# Shaping a nanobody against a DUF952 protein

The target is a DUF952 domain-containing protein from Gammaproteobacteria, and the binder is a 124-residue nanobody. Every structure and every effect on binding described here is computed, and none is measured.

Target sequence: MRGCVLLSFLLSTASLAGTTLYHIVSEQELATLTKDNVYTPLNFAKEGYIHFSKLSLIHYYANELYKGESAKKLFLLKVTFSDDDINLKWIGDNPDYYIGLDLSMVEQKTQFIKDQNNQWILPEQGL

Starting design: QVQLVESGGGLVQPGGSLRLSCAASGFAFHLYDMAWFRQAPGKEREGVSWLDSSGTTTTYVDSVKDRFTISRHNANNTVYLQMNMLKPEDTAIYYCAAVIVISDGYDESDYQYWGQGTQVTVSS

The two are predicted to dock like this:
Amino acid sequence: MRGCVLLSFLLSTASLAGTTLYHIVSEQELATLTKDNVYTPLNFAKEGYIHFSKLSLIHYYANELYKGESAKKLFLLKVTFSDDDINLKWIGDNPDYYIGLDLSMVEQKTQFIKDQNNQWILPEQGL
Amino acid sequence: QVQLVESGGGLVQPGGSLRLSCAASGFAFHLYDMAWFRQAPGKEREGVSWLDSSGTTTTYVDSVKDRFTISRHNANNTVYLQMNMLKPEDTAIYYCAAVIVISDGYDESDYQYWGQGTQVTVSS
Repeated sequence: MRGCVLLSFLLSTASLAGTTLYHIVSEQELATLTKDNVYTPLNFAKEGYIHFSKLSLIHYYANELYKGESAKKLFLLKVTFSDDDINLKWIGDNPDYYIGLDLSMVEQKTQFIKDQNNQWILPEQGL
Repeated sequence: QVQLVESGGGLVQPGGSLRLSCAASGFAFHLYDMAWFRQAPGKEREGVSWLDSSGTTTTYVDSVKDRFTISRHNANNTVYLQMNMLKPEDTAIYYCAAVIVISDGYDESDYQYWGQGTQVTVSS
């Protein structure tokens, strides 16, 4: 019963921690839309930004945007944005990146797999 | 400026071994699939081995299977080709190549970056 004292959380996350966000891309998109180490999705010319999402939403978006046979391989790009990156902007809970993605910023590229119900899922070690 | 620099070639007797290295710089190496190609005198360049960006999936052409091993060390931006039980038919210039994503393909036109090559000569 001595565990009732609130531990002050000295989480200085705001000063040095970045925000880790994810982008879903097909094999074809990554291969064809990368120039000079910079990736821009097809909708970038129209919208002017790249959609990112939190990890909790990526299974939903993978299966909404890439259902069927339009993509042979699907990848998750992991990026940790520094707190002072002025190109990352939030519209509500929606993080958007307003320039092309320099692939040097990508920490990890993880391939999705299909489960027995033909749904896109991630292997556990790819997170 | 992207660079791929091969090393470790040379003259070796049949049955011998060589280890090729390819040092990469100027691009996000850990995201790229890597391959070795070779070109023997008077022949077209052909694929030898491929390795995915994580280093977990590999392929080999039948003529080198069980003799050659491809590996990578992403912290050092280096890919390797260990070549054992070398034969005169393995004599070629060996090139490393990089592509952001490809499944086990050996179509050289798909590869984005190329090294200058290193000579391997297997002769008695």

Numbering runs sequentially along each chain, with no antibody scheme. Residues belong to the binder unless marked as the target's.

The starting design sits on the target through two loops. In CDR1, A28 rests against target L103, L31 lies against target L103 and V106, and H30 hydrogen-bonds to the backbone of target V106. In CDR3, I100 meets target L30 and L103, while V101 nestles among target E27, L30, A31 and F75. The backbones of L31 and I100 hydrogen-bond to target K109.

Each step modifies the parent, meaning the best design so far.

## Step 1: A28L

Leucine replaces the small CDR1 alanine resting on target L103. Against the target, this variant is predicted to perform far worse than the parent. No reliable bound arrangement emerges, perhaps because leucine reaches too far toward the target's helix.

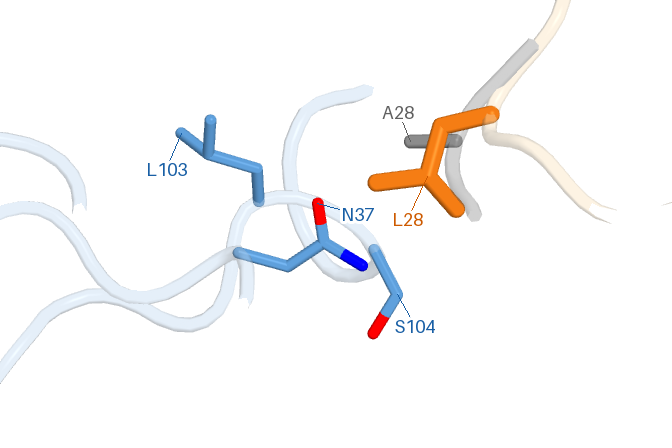
A28L near target N37, L103 and S104, with the old side chain gray, the new one orange and target residues blue. Dashes in these pictures mark polar contacts in a single prediction; some don't hold up in repeat predictions, and the text doesn't count them.

## Step 2: V101I

In CDR3, V101 touches target E27, L30, A31 and F75, and isoleucine lengthens it by one carbon. Once V101I is made, the modelled interaction is weakened. The binder's placement becomes uncertain, which suggests little spare room here.

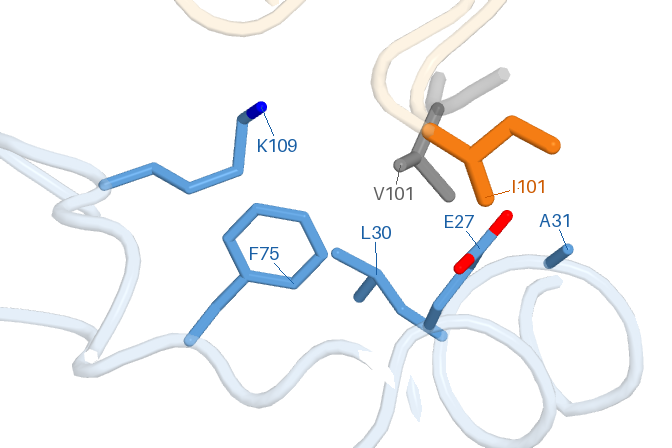
V101I with target E27, L30, A31, F75 and K109.

## Step 3: V101R

The same valine becomes a long, positively charged arginine. With V101R, the binder is predicted to bind much less tightly, and it cannot be placed with confidence. Although target E27 offers an opposite charge, the surface around target L30 and F75 probably suits a compact, nonpolar group.

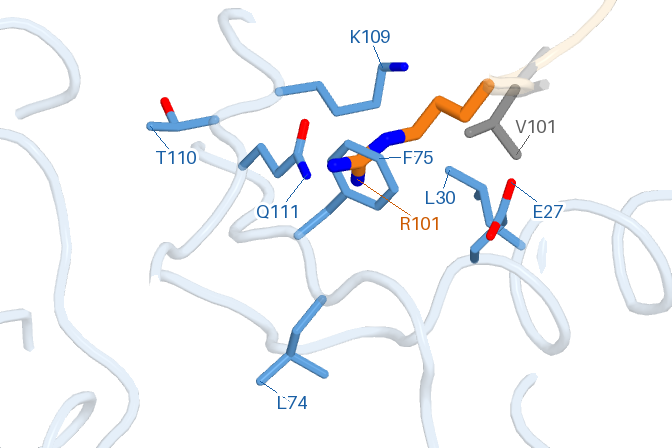
V101R laid onto the parent's pose, near target E27, L30, F75 and K109.

## Step 4: V101Y

Tyrosine brings an aromatic ring to the valine's place beside target F75. According to the prediction, this variant binds worse than the parent. Its position is unresolved, but all three replacements are larger than valine, so size is a plausible shared problem.

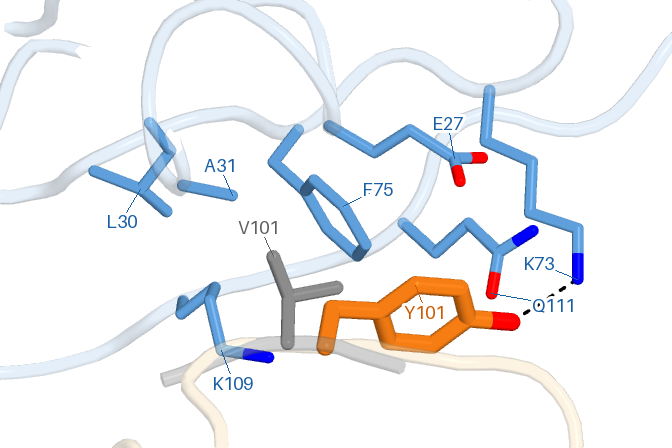
V101Y among target residues including E27, L30, A31 and F75.

## Step 5: A28P

The alanine against target L103 now becomes proline. The variant performs better than the parent in the prediction, and A28P is carried forward. P28 touches target L103 and S104, and Y32 gains a hydrogen bond to target N37. Unlike leucine, proline keeps its extra carbons close to the backbone, and its rigidity may help shape CDR1.

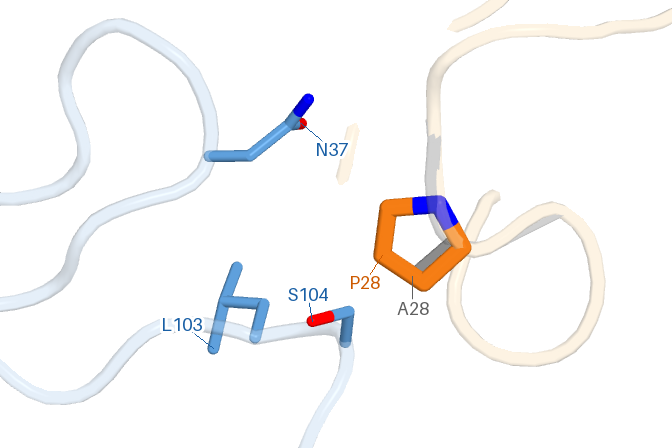
A28P with target N37, L103 and S104.

## Step 6: G26E/P28E/S53R/I102L

Glutamates replace G26, which grazes target N37, and P28, which lies on target L103 and S104. Arginine replaces CDR2's S53, near target K109, and leucine replaces I102, which brushes target E27 and K73. Together these substitutions severely undermine the predicted interaction, leaving no dependable pose. Losing the proline may contribute, but no single change can be blamed.

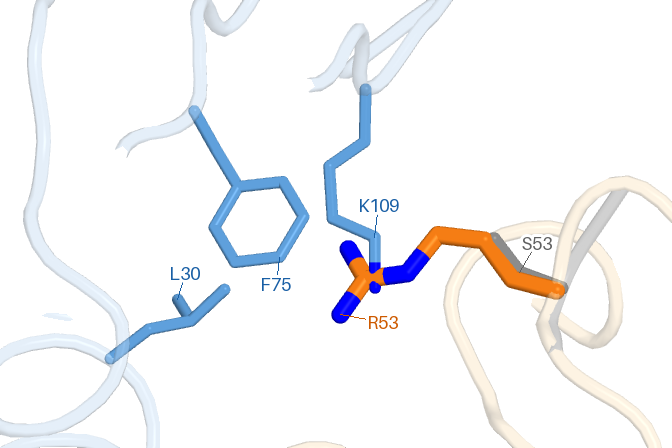
S53R laid onto the parent's pose, with target L30, F75 and K109.

## Step 7: F27Q

F27 in CDR1, only lightly touching target N37, becomes polar glutamine. With F27Q, the binder is expected to bind less tightly. The Q27 backbone does hydrogen-bond to target N37, so the contacts do not explain the loss. The aromatic ring may support the loop's own fold.

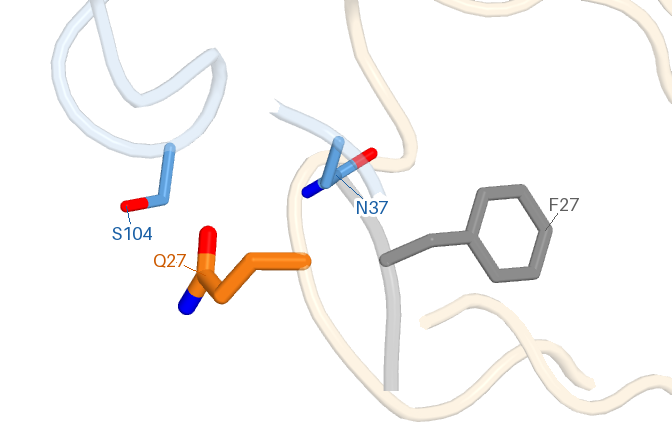
F27Q with target N37 and S104.

## Step 8: S53Y/V101R/Q112S/Y113H

In the parent, S53 grazes target K109. In CDR3, V101 lies against target E27, A31 and F75, Q112 brushes target T34, and Y113 hydrogen-bonds to target N37. The prediction has the combined variant binding far worse than the parent, with no trustworthy placement. V101R was very costly alone and could account for this, so the other substitutions cannot be judged.

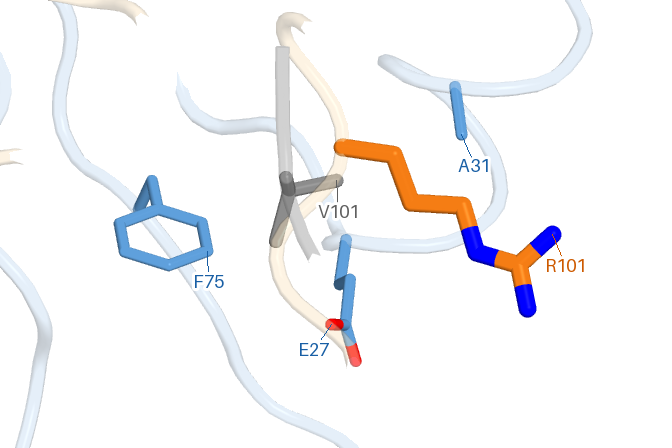
V101R with target E27, A31 and F75.

## Step 9: Y32L

Leucine replaces the CDR1 tyrosine that hydrogen-bonds to target N37. The variant's computed performance falls far below the parent's, and its pose is uncertain. Leucine has neither the flat ring nor the hydroxyl, so hydrophobicity alone seems insufficient here.

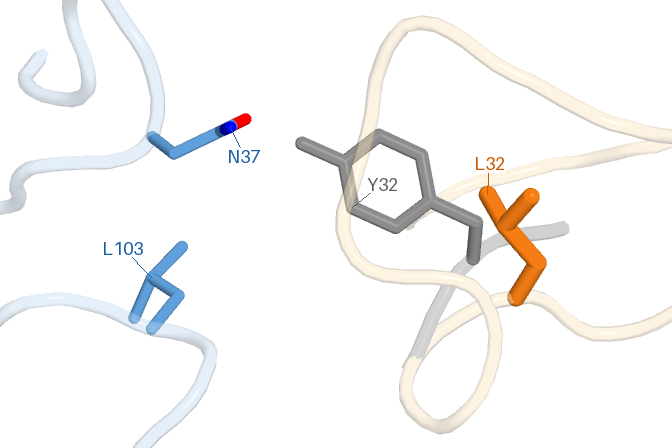
Y32L with target N37 and L103.

## Step 10: I100R

I100, which contacts target L30 and L103 and bonds through its backbone to target K109, becomes arginine. Once I100R is made, the modelled interaction is greatly weakened. No convincing complex results, probably because burying a charge between leucines is costly.

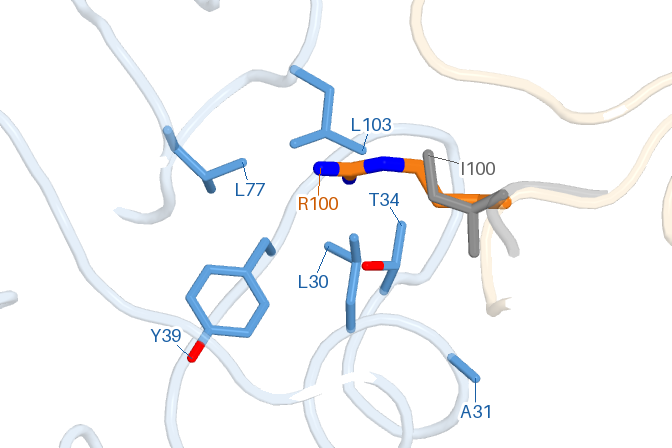
I100R laid onto the parent's pose, near target L30, T34, Y39 and L103.

## Step 11: Y32S

Y32, the partner of target N37, becomes serine, which also carries a hydroxyl. With Y32S, predicted binding is much looser, and the binder has no well-defined position. Serine is probably too short to stand in for tyrosine.

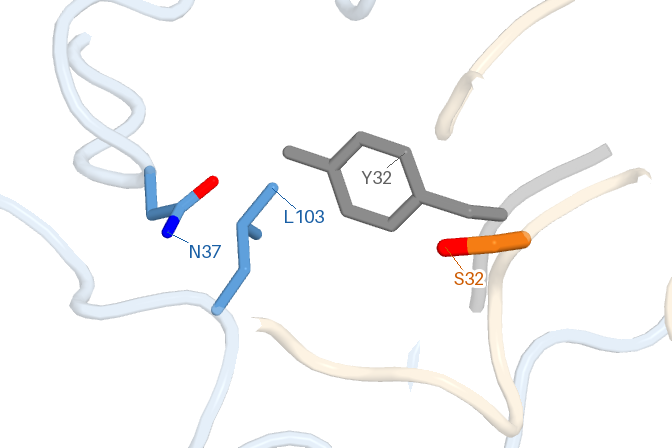
Y32S with target N37 and L103.

## Step 12: G26L/F27Y/P28A/D33N

These substitutions all fall in CDR1, where G26 and F27 skim target N37, P28 rests on target L103 and S104, and D33 just reaches target K109. According to the prediction, the variant binds far worse than the parent. Its placement is unreliable. Reverting P28 undoes an earlier gain, though the other changes may also disturb the loop.

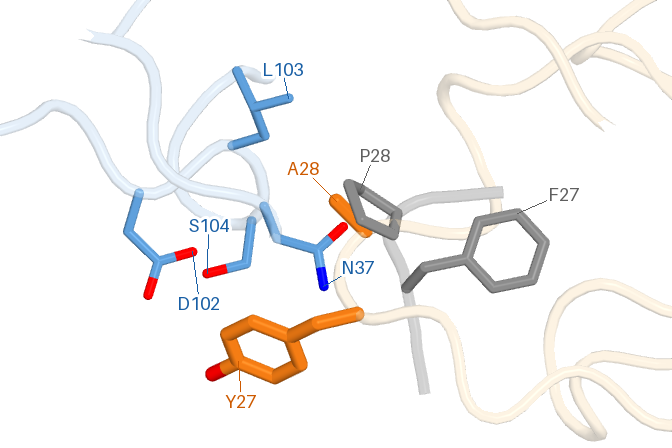
P28A and F27Y with target N37, D102, L103 and S104.

## Step 13: S53N

In CDR2, the serine at the edge of target K109 becomes asparagine. This variant is predicted to outperform the parent and takes its place. N53 lies against target K109 and hydrogen-bonds to its backbone. The longer amide side chain apparently spans a gap to the target's strand that serine leaves open.

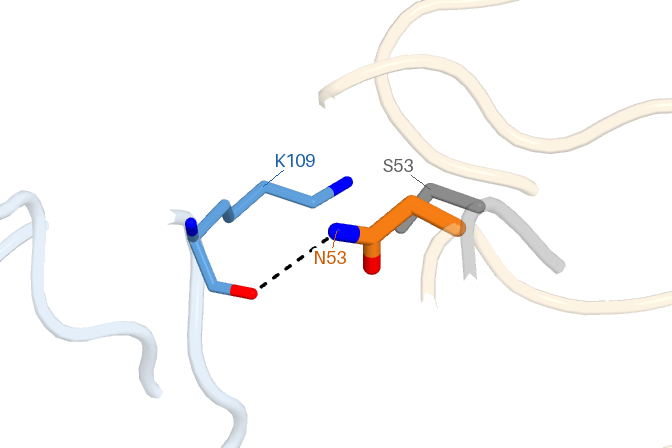
S53N with target K109.

## Step 14: T56S

T56 in CDR2 has no consistent target contact, and serine removes its methyl group. Once T56S is made, the predicted interaction stays about the same, and the parent is retained. S56 makes no lasting contact either, which likely explains the indifference.

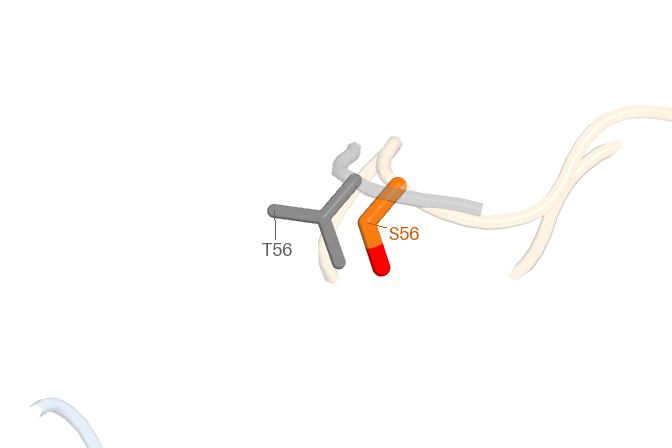
T56S, with no target residue close enough to be drawn.

## Step 15: T57S/I100L/I102M/G105D

T57 in CDR2 and G105 in CDR3 have no regular target partners. I100 meets target L30 and L103, and the backbones of I100 and I102 bond to target K109 and K73, respectively. With these substitutions, the binder is predicted to bind more tightly, and all four are carried forward.

L100 keeps the old contacts and adds target T34, M102 keeps the backbone bond, and the unchanged D104 gains a salt bridge with target K73. Hydrogen bonds from Y32 to target N37 and from S103 to target E27 are lost. CDR3 may be settling into a better fit, but no single substitution can take the credit.

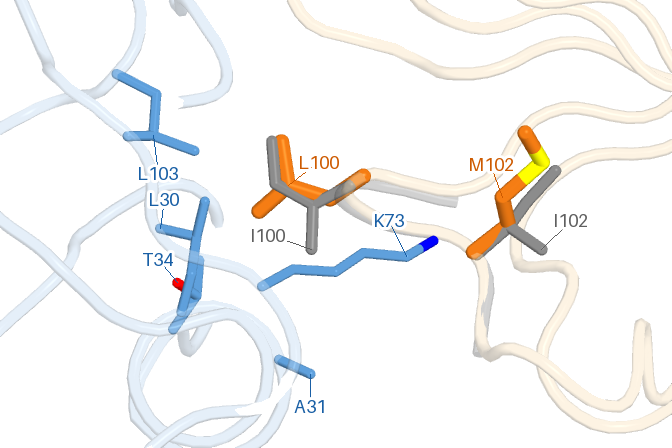
I100L and I102M with target L30, A31, T34, K73 and L103.

## Step 16: L31V

L31, touching target L103, V106, Q108 and K109 in this parent, shrinks to valine. The prediction has this variant binding better, making it the new parent.

V31 still meets target V106 and K109 and keeps its backbone bond to the latter. Y32 regains its hydrogen bond to target N37 and presses against it, and D104 adds a salt bridge with target K72, while H30 loses a bond to the backbone of target E107. The smaller side chain may let both loops seat more favorably.

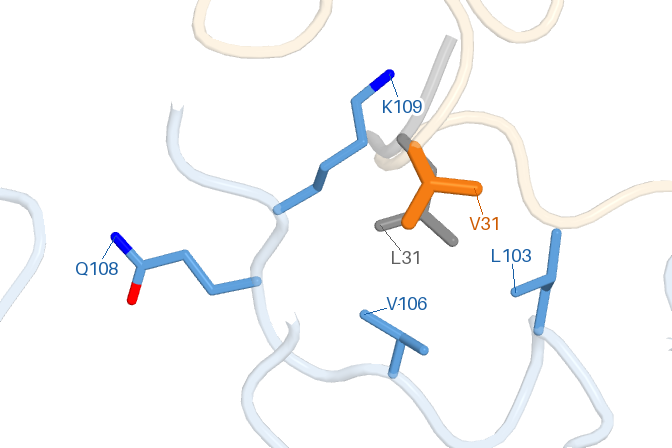
L31V with target L103, V106, Q108 and K109.

## Step 17: V31Y

Tyrosine replaces the valine against target V106 and K109. The variant's predicted performance is far worse than the parent's, and no credible pose is found. With valine also favored over leucine, crowding is the likely cause.

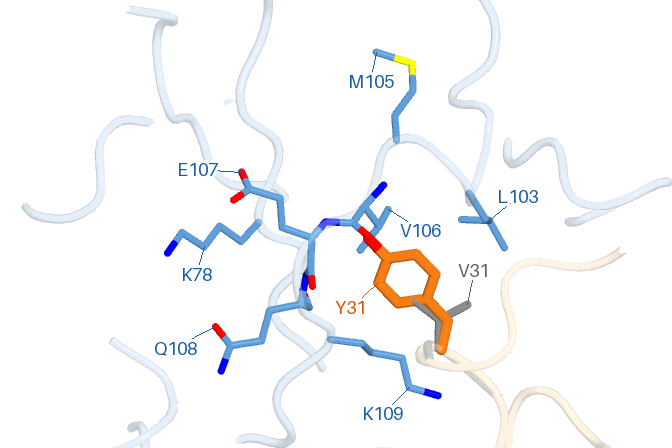
V31Y laid onto the parent's pose, near target L103, V106, Q108 and K109.

## Step 18: Y32V

Y32, which both leans on and hydrogen-bonds to target N37, becomes valine. Once Y32V is made, the computed interaction is badly undermined. V32 has no persistent target contact, and the salt bridge from D104 to target K72 disappears. Tyrosine may therefore help position CDR3 as well as reach the target.

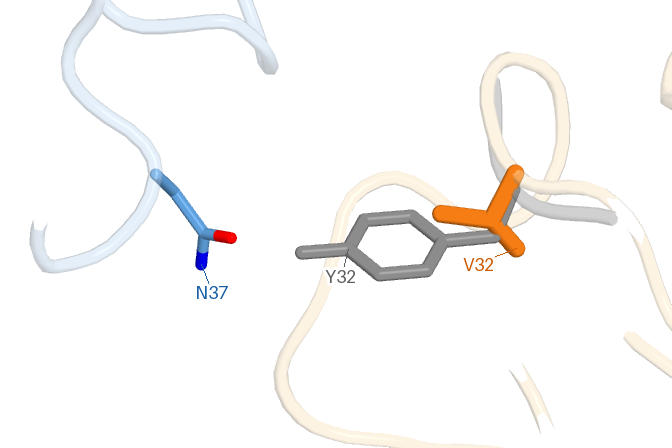
Y32V with target N37.

## The final design

The best design comes from step 16 and carries A28P/L31V/S53N/T57S/I100L/I102M/G105D. It is predicted to bind far better than the start, with a confidently modelled interface.

Final sequence: QVQLVESGGGLVQPGGSLRLSCAASGFPFHVYDMAWFRQAPGKEREGVSWLDNSGTSTTYVDSVKDRFTISRHNANNTVYLQMNMLKPEDTAIYYCAAVLVMSDDYDESDYQYWGQGTQVTVSS

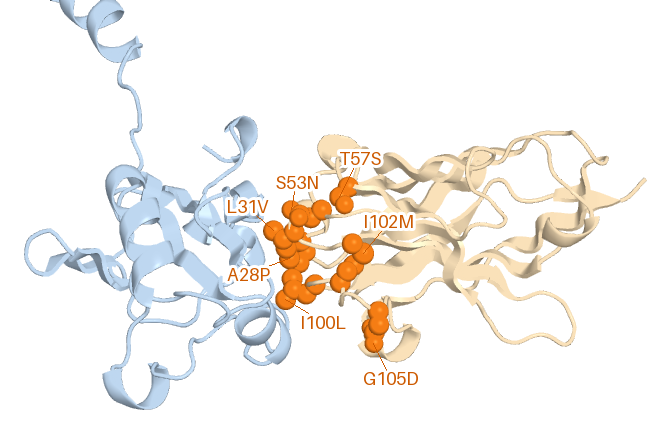
The whole final complex, with the target pale blue, the binder pale orange and side chains that differ from the start as orange spheres.

## What this target wants from a binder

The predictions favor closely fitted nonpolar side chains at the core of the interface. In CDR1, that means proline at 28 against target N37, L103 and S104, and valine at 31 against target V106 and K109. In CDR3, it means leucine or isoleucine at 100 between target L30 and L103, and valine at 101 against target E27, L30 and F75.

Polar contacts surround this core. Y32 and Y113 hydrogen-bond to target N37, H30 and N53 reach the target backbone at V106 and K109, and acidic D104 pairs with target K72 and K73. The binder's backbone also engages target K109 from positions 31 and 100, and target K73 from 102.

The predictions disfavor leucine at 28, tyrosine at 31, arginine at 100 and every enlargement tried at 101. They also favor keeping the aromatic residues F27 and especially Y32, where leucine, serine and valine all fall far short.